# Shaping a minibinder against a bacterial CPCC domain protein

The target is a cysteine-rich CPCC domain-containing protein from bacteria, or possibly one domain of it, with this sequence: MYQNKQNKYGKYQCPCCGYYTFEEPIENHFDICDVCCWEDDGVQLHDPDFWGGANSVSLNEARENFKKFGASDERCIDSVRPPRFDEYE

The starting design is an 85-residue minibinder: NSKKKDLIRAMKLRDNLKRRRKEKPTKAQLLEIIKIFGVPGMGKNVSPKDVKELADMLREVVDKSGDPEVKAEFEKALAEVLARQ

Modelled complex:
């Protein structure tokens, strides 16, 4: 279960890539993770198999995609970046 | 930076809507798509031409659903987006 964890810089963890890229808790703000391009969809956070809302793939698939090619969705590969120093635990 | 994220959000929405023309969406999917269309950046940072294209695509999918709640939510979101332009 996702817990809205903060790192020591006060940033919130992305449930897809695990880096602390969000300035606000995951609460359906539709903000986009700069590292993996996952969009804050509160329905998807509570139902990891939900798809076709903010993200074209489910959270479970987005996590697998990030492991495979570094983005939540292959259409986002050119929109991502590496994590910055304040985005780690 | 918010303008860039608004454009990425619009790109993701357009891609989702292209798929929904081919695959019938669930009500839950439609309601989420409508919420995304209605975010403040859609009327502020996305060009009127792109907003019109997205609205036309979304209207087609909403109308095919035959669901009065979905249609009402779409019309509300559209009015808000147009008011921000």
């Amino acid at each position: 279960m996702y817990q809205n964890k903060q790192n020591k810089y006060g940033k919130y963890q992305c449930p897809c890539c695990g880096y602390y890229t969000f300035e606000e808790p995951i609460e359906n703000h539709f903000d986009i993770c700069d590292v993996c391009c996952w969009e804050d969809d509160g329905v998807q956070l509570h139902d990891p198999d939900f798809w076709g809302g903010a993200n074209s793939v489910s959270l479970n698939e987005a996590r697998e995609n990030f492991k495979k090619f570094g983005a939540s969705d292959e259409r986002c590969i050119d929109s991502v970046r590496p994590p910055r120093f304040d985005e780690y635990e | 930076n918010s303008k860039k994220k608004d454009l990425i959000r619009a790109m993701k929405l357009r891609d989702n809507l292209k798929r929904r023309r081919k695959e019938k969406p669930t009500k839950a999917q439609l309601l989420e798509i409508i919420k995304i269309f209605g975010v403040p950046g859609m009327g502020k940072n996305v060009s009127p031409k792109d907003v019109k294209e997205l609205a036309d695509m979304l209207r087609e999918v909403v109308d095919k659903s035959g669901d009065p709640e979905v249609k009402a939510e779409f019309e509300k979101a559209l009015a808000e987006v147009l008011a921000r332009q």

The site on the target combines strand residues, including F30, I32 and E39, with a loop running from F50 to S56 and a patch around D73, R75 and C76. The binder faces it mainly with its first two helices. All structures and binding effects described here come from computation, and none has been measured. Each design is made from the best one so far, the incumbent, and compared with it.

## Along helix 1

What happens with N16->K/R19->H, a pair of replacements in helix 1? Predicted affinity falls, and the starting design stays the incumbent. Binder N16 hydrogen-bonds to the backbone of target G52 and G53, while binder R19 only grazes target S56. Losing asparagine's fit to the glycine backbone is a plausible cause, but the new complex cannot be modelled reliably, and neither replacement is tested alone.

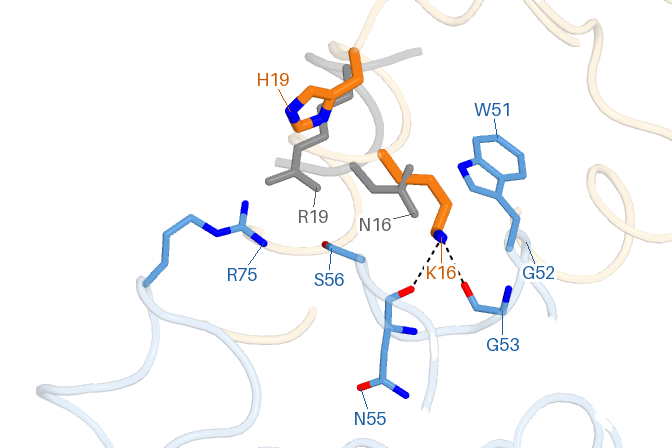
N16->K/R19->H is shown with old side chains in gray, new ones in orange, and target residues, including W51, G52, G53 and S56, in blue. These views use one predicted model apiece and draw its polar contacts as dashes; a bond that most other predictions lack is treated as absent in the text.

How does K5->L fare, near the start of the helix? It is predicted to weaken binding, so lysine stays. Binder K5 forms salt bridges with target D31 and D34 and a hydrogen bond to the backbone of target I32. A leucine side chain can do neither, which probably explains the loss, although its own placement is too uncertain to describe.

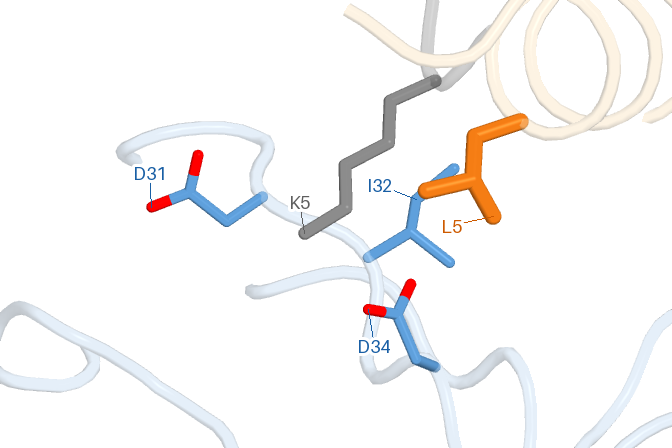
K5->L is shown with target D31, I32 and D34.

Does D15->W, a large aromatic in place of a small acid, make a difference? Predicted affinity is about the same, and aspartate is retained. Binder D15 lies against target R75 and forms a salt bridge with it. Tryptophan keeps the contact without the charge pairing, and its broad ring may compensate by lying against the arginine.

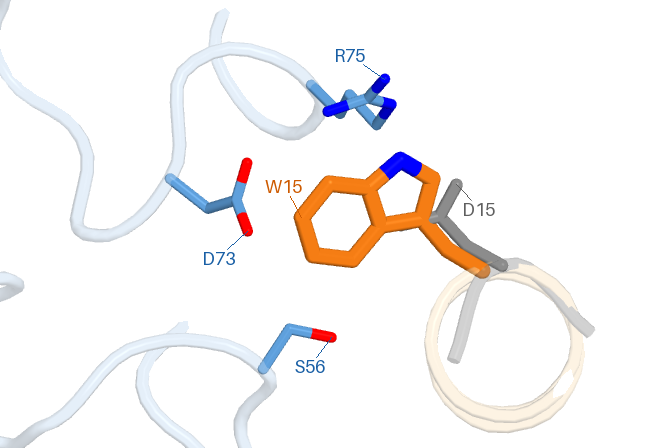
D15->W is shown with target S56, D73 and R75.

What about K12->F, in the middle of the helix? This replacement is computed to be favorable, and the design becomes the incumbent. The lysine makes a salt bridge with target E39 and hydrogen bonds to target N55 and the C37 backbone. Phenylalanine instead rests against target E39, N55, D73 and C76, suggesting that filling this spot is worth more than pairing with its polar groups.

Nearby contacts shift too. Binder D15 moves its packing from target R75 to S56, binder N16 loses its hydrogen bond to target G52, and binder R20 leaves target W51.

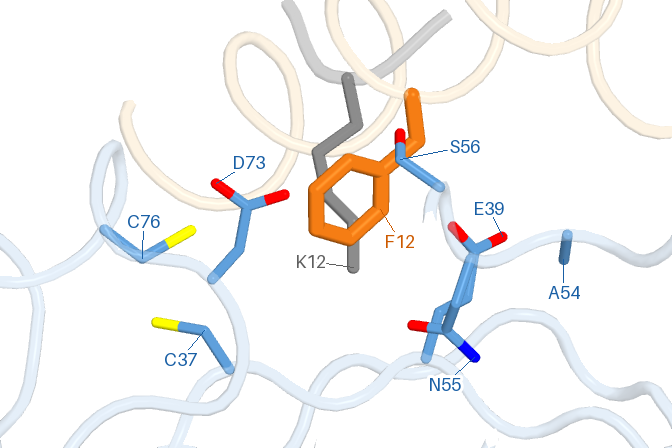
K12->F is shown among target C37, E39, N55, D73 and C76.

With F12 in place, what does R19->K do? It leaves predicted binding essentially unchanged and is not carried forward. The arginine only skims the target loop between W51 and S56, whereas lysine leans on target W51 and hydrogen-bonds to the backbone of W51 and S56. The contacts do not explain why these additions bring no gain.

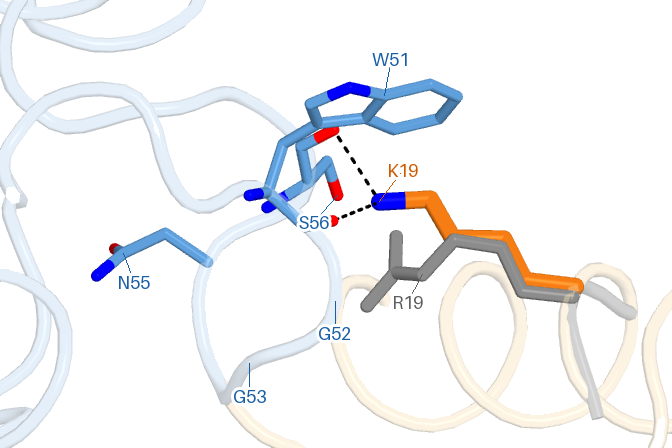
R19->K is shown beside target W51, G52, G53, N55 and S56.

How does F12->I/R20->T compare? The pair is computed to be unfavorable, and the incumbent stands. At binder position 12, isoleucine touches target N55, S56 and C76 but lacks the ring's contacts with E39 and D73. At position 20, threonine meets target W51, where arginine only brushed G52. Binder D15 also moves from target S56 toward R75 and close to the like-charged D73. Poorer filling at position 12 is a reasonable guess, though the two replacements cannot be separated.

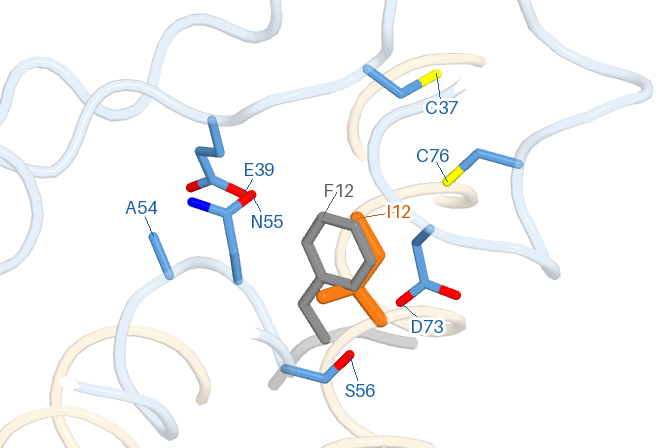
F12->I is shown with target E39, N55, S56, D73 and C76.

## Helix 2 and the surface around target F30

Moving to helix 2, what follows from E32->Q? Predicted affinity rises, and glutamine joins F12 in the incumbent. Binder E32 rests on target F30 and hydrogen-bonds to N28, but it holds a negative charge near target D41. Glutamine has nearly the same shape, keeps the F30 contact and hydrogen-bonds to D41. The likely benefit is relief from charge repulsion.

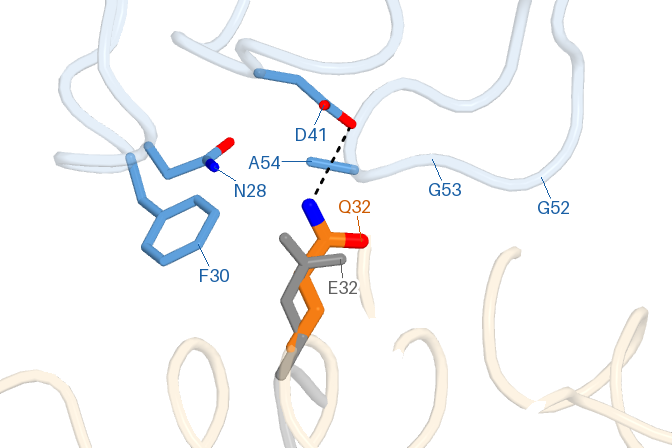
E32->Q is shown with target N28, F30 and D41.

And Q32->M at the same position? The computed effect is neutral, so glutamine remains. Methionine gives up the hydrogen bond to target D41 and lies against target F30, D41 and A54. Packing can apparently stand in for that bond, as both side chains are fairly long and uncharged.

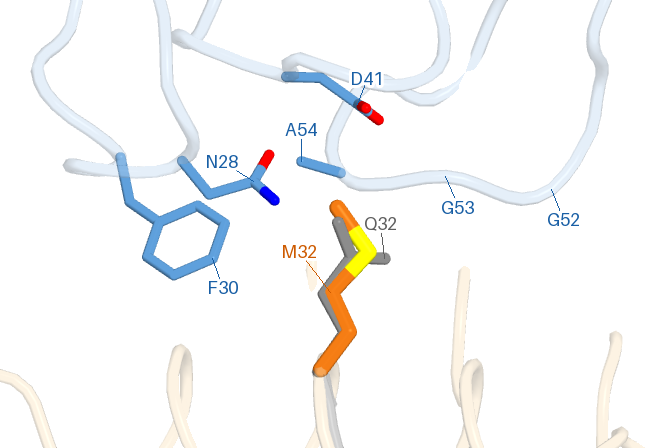
Q32->M is shown with target F30, D41 and A54.

What comes of I36->V, one turn farther along? It is predicted to strengthen binding, and valine is carried forward. Both side chains contact target F30 and A54, so their partners alone do not explain the gain. The smaller residue may let the helices settle differently. In keeping with that, binder N16 regains its hydrogen bond to target G52, binder R19 meets target W51, and binder F12 trades target E39 for R75. Meanwhile binder M11 loses its contact with target R75, and binder D15 its hydrogen bond to target S56.

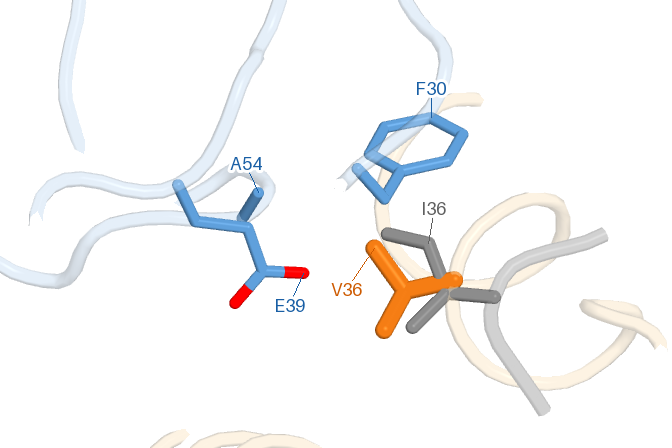
I36->V is shown with target F30, E39 and A54.

Where does I33->S/V36->L, also in helix 2, leave the design? Predicted affinity falls sharply, and neither replacement is kept. Binder position 33 has only glancing contact with the target's glycine loop before and after. At position 36, valine sits against target F30 and A54, while the larger leucine hardly engages them. Among other shifts, binder N16 and Q29 lose a hydrogen bond and a packing contact, respectively, with target G52. Leucine's shape may fit poorly, or serine may undermine the binder's own packing, and this design cannot tell us which.

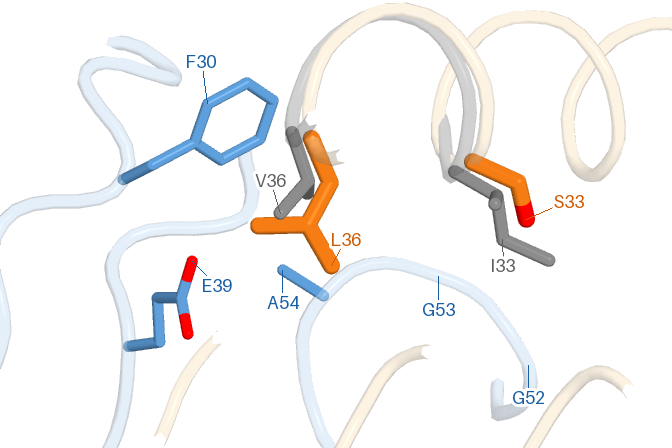
I33->S/V36->L is shown with target F30, E39, G52, G53 and A54.

Does A28->L, early in helix 2, change anything? Predicted binding holds level, and alanine stays. Binder A28 scarcely reaches target F50, whereas leucine contacts both V43 and F50. Binder R9 also gains contact with target I32, but binder Q32 stops packing against target D41, so gains and losses may cancel.

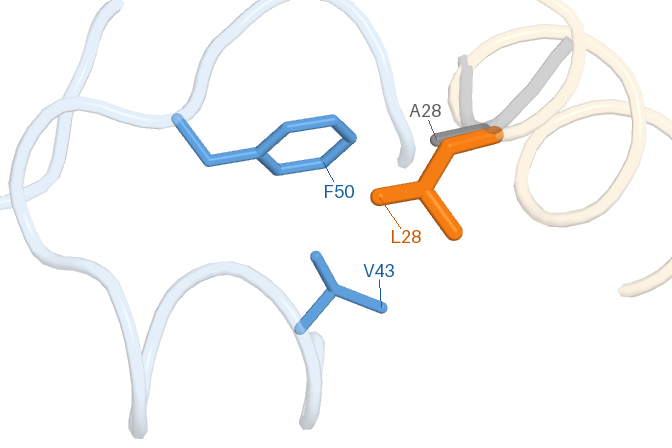
A28->L is shown with target V43 and F50.

## Helix 1 beside target W51 and R75

Back on helix 1, what is the effect of R19->T/R20->M? The pair is computed to be favorable, giving a new incumbent. Both arginines contact target W51, as do their successors, and methionine also reaches target G52. Elsewhere, binder R9, M11 and F12 gain contacts with target I32, R75 and A54, respectively. Binder F12 leaves target R75, and target G52 loses its hydrogen bond from binder N16 and its packing with binder Q29. Uncharged side chains may suit this tryptophan and glycine surface, but neither replacement can take the credit alone.

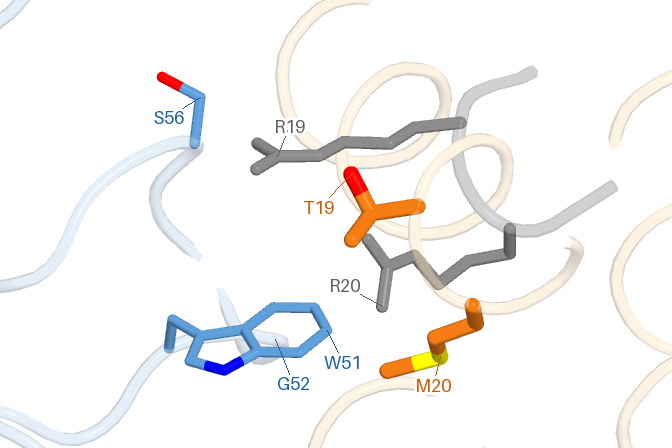
R19->T/R20->M is shown with target W51, G52 and S56.

How about M11->E, which puts an acid midway along the helix? It is predicted to weaken binding, and methionine is retained. Binder M11 lies against target R75. Glutamate could in principle pair with that arginine, but in the model it makes only marginal contact. The design seems to surrender useful packing without getting a salt bridge in return.

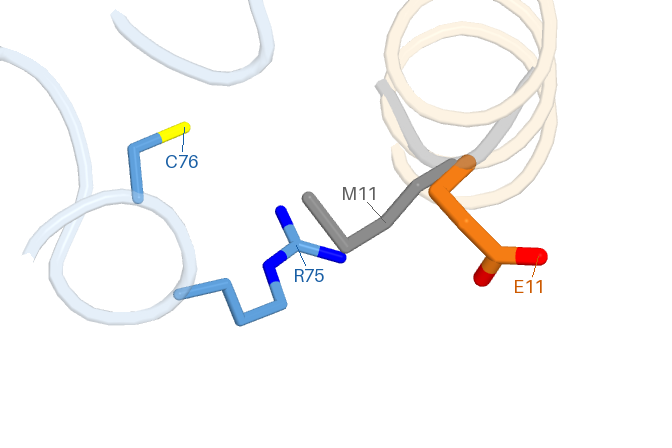
M11->E is shown with target R75 and C76.

## Around the target's glycine loop

What does I33->L do in helix 2? Predicted affinity hardly moves, so isoleucine stays. Either side chain only brushes target G52 and G53, although binder R9 loses its packing against target I32. The position appears to contribute little directly and to accept either hydrophobic shape.

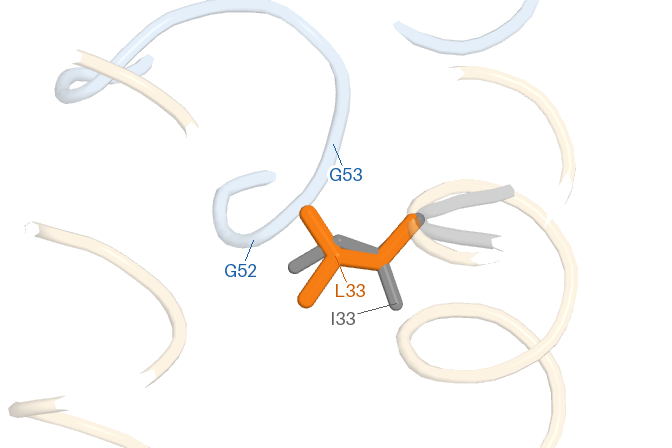
I33->L is shown with target G52 and G53.

Next door, how does Q32->S turn out? It is computed to be strongly unfavorable and is dropped. In the incumbent, binder Q32 hydrogen-bonds to target N28 and D41 and fits against D41, V43, F50 and G53. Serine keeps only the F50 contact. It is polar and uncharged like glutamine but probably too short to span the site, a reading that also fits the tolerance for methionine.

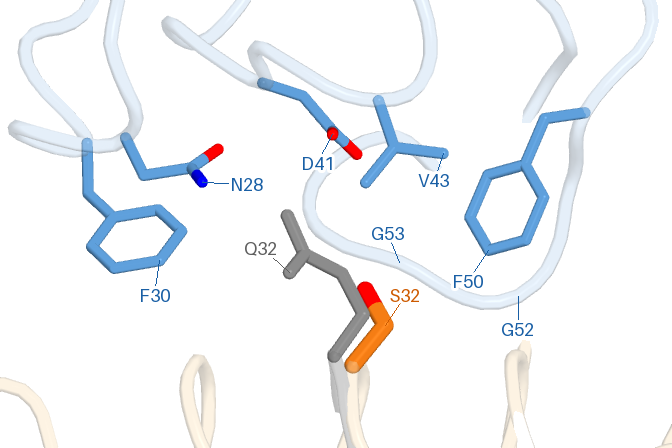
Q32->S is shown among target N28, D41, V43, F50 and G53.

Does M20->L, on helix 1, matter? The replacement has no appreciable effect on predicted binding, and the incumbent is kept. Leucine holds on to target W51 but loses methionine's contact with G52, while binder D15 stops packing against target S56. Neither lost contact seems essential.

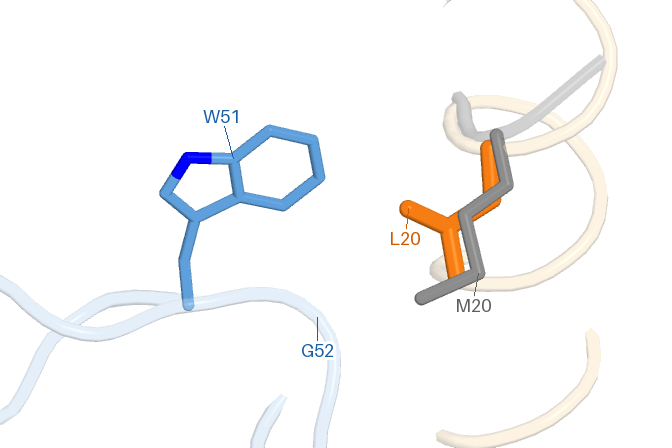
M20->L is shown with target W51 and G52.

## The whole interface

The best design carries K12->F/R19->T/R20->M/E32->Q/I36->V. It is predicted to bind far more strongly than the start, and its interface is modelled with confidence.

Its sequence is: NSKKKDLIRAMFLRDNLKTMRKEKPTKAQLLQIIKVFGVPGMGKNVSPKDVKELADMLREVVDKSGDPEVKAEFEKALAEVLARQ

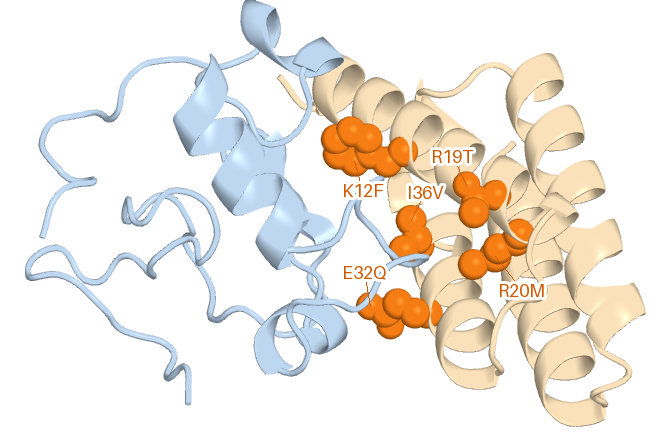
The final complex is shown with the target in pale blue, the binder in pale orange, and the side chains that differ from the start as orange spheres.

On binder helix 1, the predictions favor lysine at position 5 beside target D34, methionine at 11 against target R75, and an aromatic ring at 12 among target N55, D73 and C76. Binder N16 is worth keeping for its hydrogen bonds to the target's loop backbone, although it is only replaced as part of a pair. Threonine at 19 and methionine at 20 are favored together beside target W51, with leucine serving about as well at 20. Binder R9 forms a salt bridge with target E39, but its importance is untested.

On binder helix 2, the predictions favor a long, uncharged side chain at position 32, glutamine or methionine, next to target D41, and a compact valine at 36 against target F30 and A54. Extra bulk at binder positions 15 and 28 brings no predicted gain. The computed outcomes argue against leucine at 5, an acid at 11 or 32, lysine at 12, serine at 32, and the combination of serine at 33 with leucine at 36.